Biochemist: The target is an HNH endonuclease from Hyphomicrobiales: MPKLRRLRDDAYNRQDGHCWYCGRLMSPADGIDSSRCTAEHLLPQCEGGKDKRDNVVAACWLCNSRRHRRKVPLSPEAYYIHVRALIAEGRWHVRCWMPDRILS

The starting minibinder is: NIIDDIIDLLERIKRALEKGDYKKARRYINIFIDILDDIIDMLEKEGDPDEKKLIRILRRFKLKGIELAESPPEDMRERLEELLEEFKKELKNQ

A model of the two together, with the target as the first chain:
């Protein structure tokens, strides 16, 4: 999936390394932690979404995984609003990625 | 799939233990604990009552992960394998 990887990396750079949903700094996509960068389609592929710059954002693994697991799905935009509401209430706890966090 | 990703991490811990790389194994066990803690915290803050059972299950596995990280090296492989099989049974078969 080289094109999707490039789109993810481009989105990561456009977002200054911050998750599209929660805003935390993300670790590299080849990491294994909850803050690692993933590709997120704003319109899902199963609904006709394409691998294009305006349809791919970078989201941390935790936000991406949680949104897709919800019993009643939220659109990316609705989930963004949901996450931001929790952050404003002090109810969103996520670990920030730090270089060499565990001394590699 | 979130469950499959966590199982992949547990398999990486297993492979590190098979190689005797206990430093890497402990590092990955701590990441496993942190991932569960992040998921539990997010589920609690989202407040979906349908997820209460999942939260209880994840808390139990978080405690097992802590116990595993504190284990002497000679016990870690067996305890990891038990944890992995229990995790699959509880969360992949739900």
């Amino acid at each position: 999936m080289p094109k999707l990887r490039r789109l993810r990396d481009d989105a990561y750079n456009r977002q200054d390394g911050h998750c599209w949903y929660c805003g935390r700094l993300m670790s590299p996509a080849d990491g294994i932690d909850s803050s690692r960068c993933t590709a997120e389609h704003l319109l899902p592929q199963c609904e006709g979404g394409k691998d294009k710059r305006d349809n791919v954002v970078a989201a941390c693994w935790l936000c991406n995984s949680r949104r897709h697991r919800r019993k009643v799905p939220l659109s990316p935009e609705a989930y963004y609003i949901h996450v931001r509401a929790l952050i404003a209430e002090g109810r969103w706890h996520v670990r920030c990625w730090m270089p060499d966090r565990i001394l590699s | 799939n979130i469950i499959d990703d966590i199982i992949d991490l547990l398999e990486r811990i297993k492979r590190a233990l098979e190689k005797g790389d206990y430093k890497k194994a402990r590092r990955y066990i701590n990441i496993f604990i942190d991932i569960l803690d992040d998921i539990i915290d997010m589920l609690e803050k989202e407040g979906d009552p349908d997820e209460k059972k999942l939260i209880r299950i994840l808390r139990r596995f978080k405690l097992k992960g802590i116990e595993l990280a504190e284990s002497p090296p000679e016990d870690m492989r067996e305890r990891l394998e038990e944890l992995l099989e229990e995790f699959k049974k509880e969360l992949k078969n739900q």

Structural biologist: Every structure and binding outcome here is computed, with no affinity measurements behind it.

Biochemist: What does K45R do in the binder's second helix?

Structural biologist: It is expected to hurt. Neither version settles into a reliable pose, so contacts cannot say why. The starting design remains the parent.

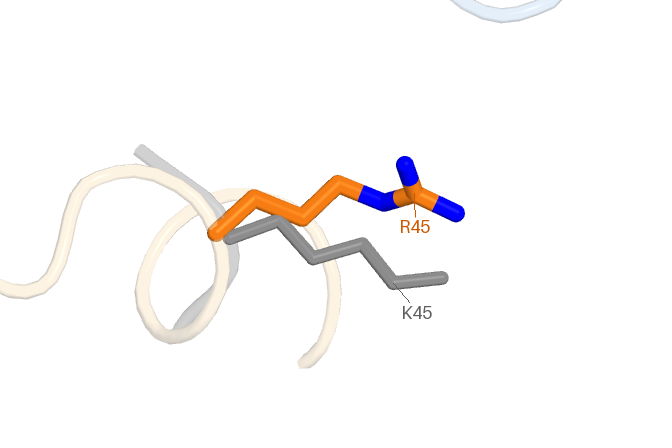
K45R, with the old binder overlaid on the new pose and no target residue nearby; close-ups show old side chains gray, new ones orange and target residues blue. Here and below, any dashes link polar atoms that lie close in one sampled model; the text counts only contacts that most of the models share.

Biochemist: And I35L, in the same helix?

Structural biologist: The variant is more likely to bind, by the model, and becomes the parent. A credible pose appears, with L35 against the target's S34 and W61. Moving the side chain's branch away from the backbone may improve the fit.

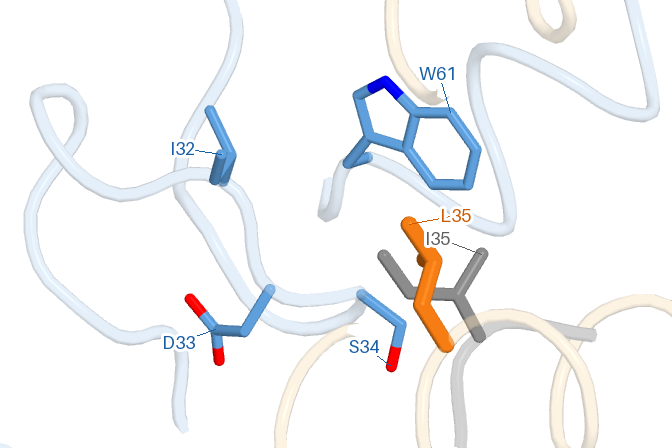
I35L beside the target's I32, D33, S34 and W61.

Biochemist: What about D41Q?

Structural biologist: Predicted binding is essentially unchanged, so D41 stays. Aspartate only grazes the target's H93, while glutamine rests against it and forms a hydrogen bond. However, binder E46 loses its hydrogen bond to target H82, perhaps cancelling the gain.

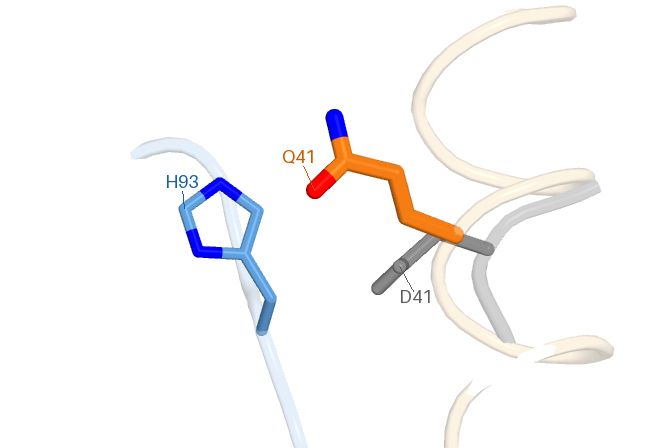
D41Q beside the target's H93.

Biochemist: How does L54N fare, in the third helix?

Structural biologist: It is expected to hurt badly. Leucine just brushes the target's R69, yet with asparagine the pose becomes uncertain. A small polar residue may weaken the binder's own helix or packing.

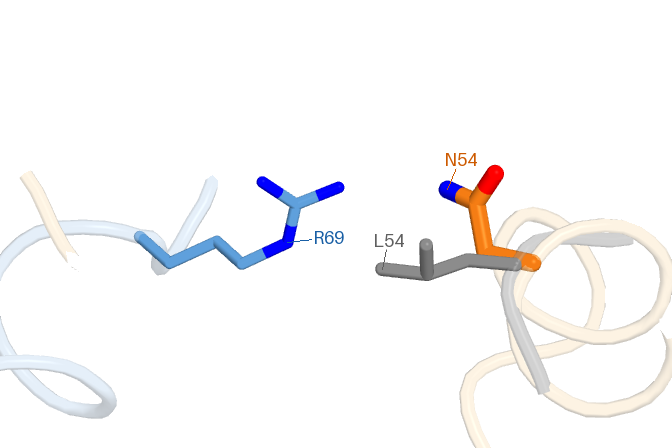
L54N overlaid on the parent's pose, near target R69.

Biochemist: And reversing a charge with E46R?

Structural biologist: That variant is far less likely to bind, by the model, and has no dependable pose. E46 lies against the target's R66, forms a salt bridge with R70 and hydrogen-bonds to H82. Arginine would presumably be repelled there.

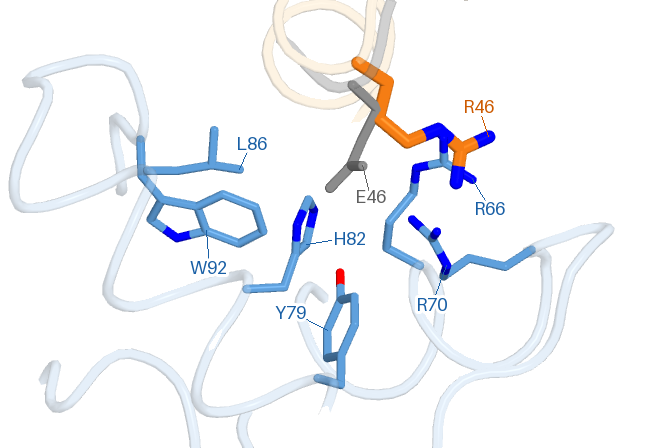
E46R overlaid on the parent's pose, near target R66, R70 and H82.

Biochemist: What happens with I2M, in the first helix?

Structural biologist: It is expected to help, and is carried forward. Isoleucine touches the target's W61 and S65; the longer, flexible methionine also reaches R69. Binder D48 gains a salt bridge with target R66 too, suggesting a snugger fit.

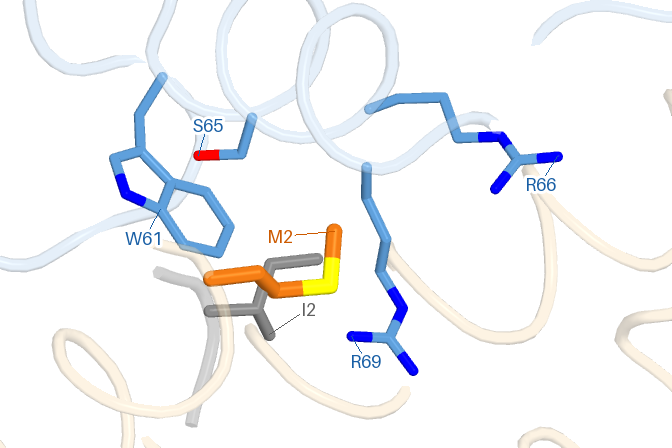
I2M beside the target's W61, S65, R66 and R69.

Biochemist: And L54F?

Structural biologist: The model makes this variant more likely to bind, so it is the new parent. Both residues lie against the target's R69. With no new partner, the gain may come from the ring offering arginine a broader surface.

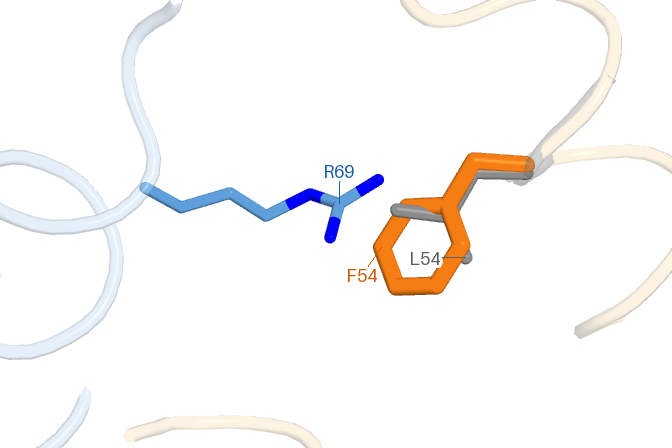
L54F beside the target's R69.

Biochemist: What about Y28F, in the second helix?

Structural biologist: No real difference is predicted, and Y28 stays. Either ring meets the target's I32, so the hydroxyl seems dispensable.

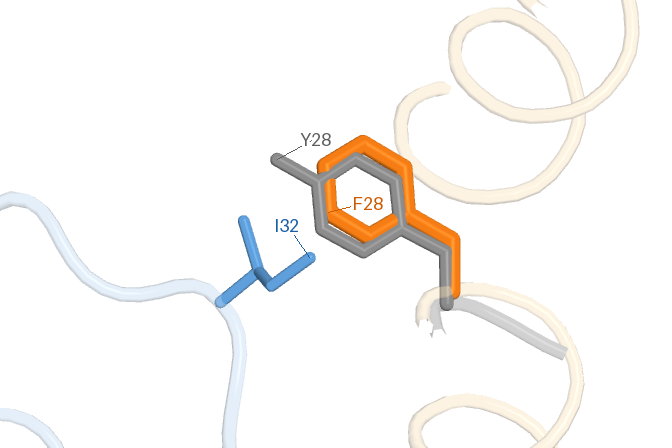
Y28F beside the target's I32.

Biochemist: And D38P, further along that helix?

Structural biologist: It is expected to hurt. Proline still touches the target's S34 but loses aspartate's hydrogen bond to it. Binder M2 also leaves target R69, and binder L9 and R12 leave target I32. Proline may distort the helix, shifting distant contacts.

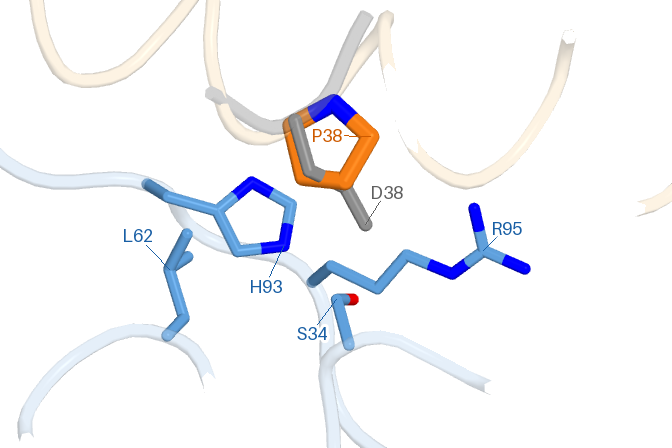
D38P near the target's S34, L62, H93 and R95.

Biochemist: How about D5Y, in the first helix?

Structural biologist: Binding becomes less likely, by the model. D5 forms a salt bridge with the target's R36, and touches and hydrogen-bonds to W61. Tyrosine lies against both and I32, hydrogen-bonding to R36 and the I32 backbone. That apparently cannot replace the charge pair and W61 hydrogen bond, and binder L9 loses I32 as well.

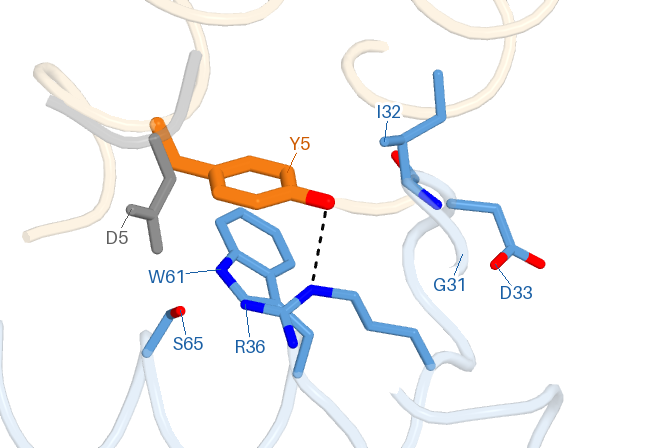
D5Y among the target's I32, R36 and W61.

Biochemist: What does E46Q do?

Structural biologist: It is expected to hurt greatly. In this parent, E46 pairs with the target's R66 and R70, hydrogen-bonds to H82 and makes a backbone hydrogen bond with R91. Glutamine is similar in size but neutral, and leaves no convincing pose. Together with E46R, this points to the negative charge.

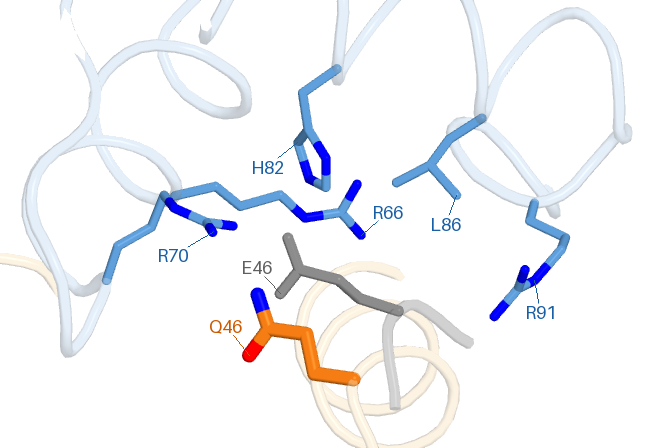
E46Q near the target's R66, R70, H82 and R91.

Biochemist: And E51D, in the third helix?

Structural biologist: This variant is less likely to bind, by the model. E51 rests on the target's R66 and forms salt bridges with R66 and R69; aspartate keeps only the R66 bridge. Binder D48 also loses its bridge to R66, although binder I3 gains contact with R69. Glutamate's reach seems to matter.

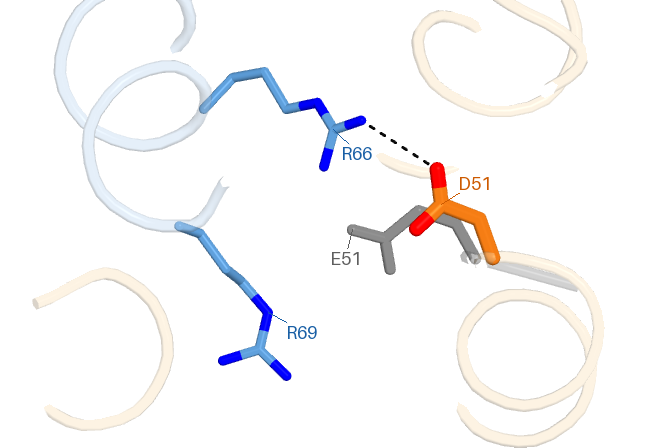
E51D beside the target's R66 and R69.

Biochemist: What about L63I, in the same helix?

Structural biologist: The prediction hardly moves, so L63 stays. Neither residue makes lasting contact with the target.

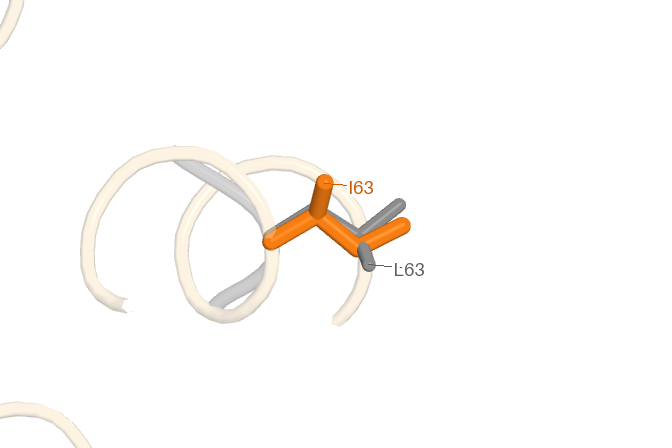
L63I, with no target residue close enough to draw.

Biochemist: And I39R, in the second helix?

Structural biologist: The model makes binding much less likely. I39 sits against the target's W61, and with arginine no pose is trustworthy. A long cation probably fits poorly at this hydrophobic contact, close to target arginines.

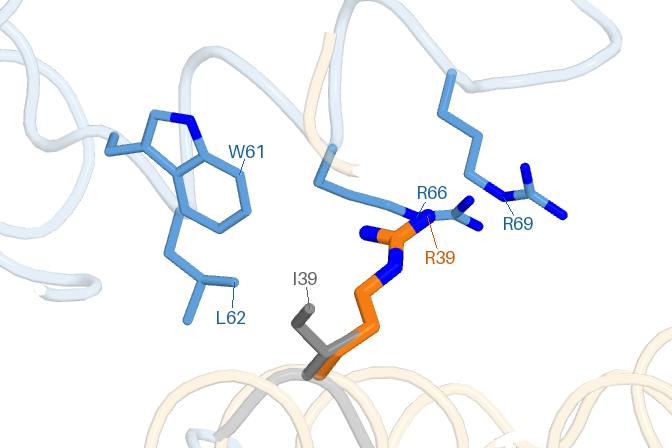
I39R overlaid on the parent's pose, near target W61, L62, R66 and R69.

Biochemist: How does L43E fare, one turn along?

Structural biologist: It is expected to hurt. Leucine packs against the target's R66, whereas glutamate forms a salt bridge with it. Binder M2 gains contact with R66 and binder D34 with target R95, but binder L35 loses target S34, and binder D41 and M42 lose target H93. The new charge pair apparently does not repay the lost packing.

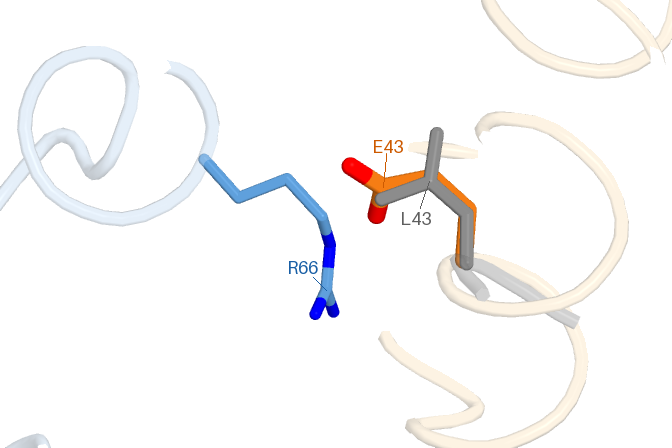
L43E beside the target's R66.

Biochemist: And M2D?

Structural biologist: That variant is far less likely to bind, by the model. Aspartate keeps methionine's contacts with the target's W61, S65 and R69, adding a hydrogen bond to S65 and a salt bridge with R69. Binder I6 gains target W61, and binder D34 pairs with target R95. However, binder L35 loses target S34, binder M42 loses target H93, and binder E46 loses its backbone hydrogen bond with target R91. The contacts alone don't explain so large a drop; stripping water from a charge beside W61 may be costly.

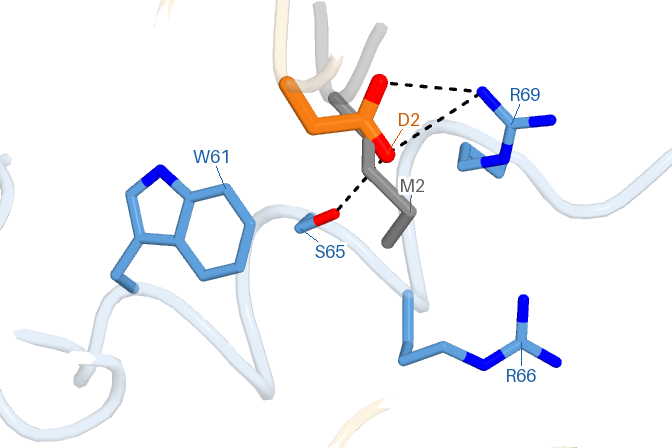
M2D beside the target's W61, S65, R66 and R69.

Biochemist: Which design comes out best overall?

Structural biologist: The one carrying I35L, I2M and L54F. It has a confidently modelled interface and is predicted to be far more likely to bind than the start: NMIDDIIDLLERIKRALEKGDYKKARRYINIFIDLLDDIIDMLEKEGDPDEKKFIRILRRFKLKGIELAESPPEDMRERLEELLEEFKKELKNQ

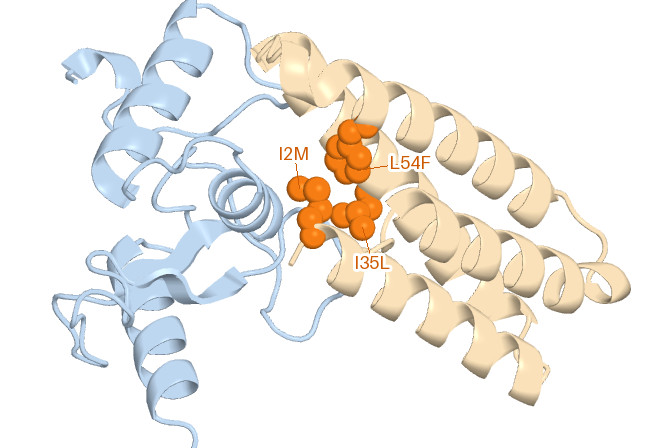
The final complex, target pale blue and binder pale orange, with side chains changed from the start as orange spheres.

Biochemist: What does this target want from a binder?

Structural biologist: The predictions favor hydrophobic packing bordered by well-placed acids. Around the target's W61, they favor binder M2, L35 and I39. Against its arginines, they favor leucine at binder position 43, on R66, and phenylalanine at 54, on R69.

The favored acids are binder E46, between target R66 and R70; E51, long enough to reach R66 and R69; and D5, paired with R36. Binder D38 supplies a hydrogen bond to target S34. Binder L9, Y28 and I31 cover target I32, and binder M42 meets target L62, R66 and H93, though of these only position 28 is tested. Positions 28, 41 and 63 tolerate the conservative substitutions tried.

The predictions argue against neutralizing or reversing E46, shortening E51, swapping D5 for tyrosine or putting proline at 38. They also disfavor the charged or polar replacements tried at 2, 39, 43 and 54, even those that add a salt bridge.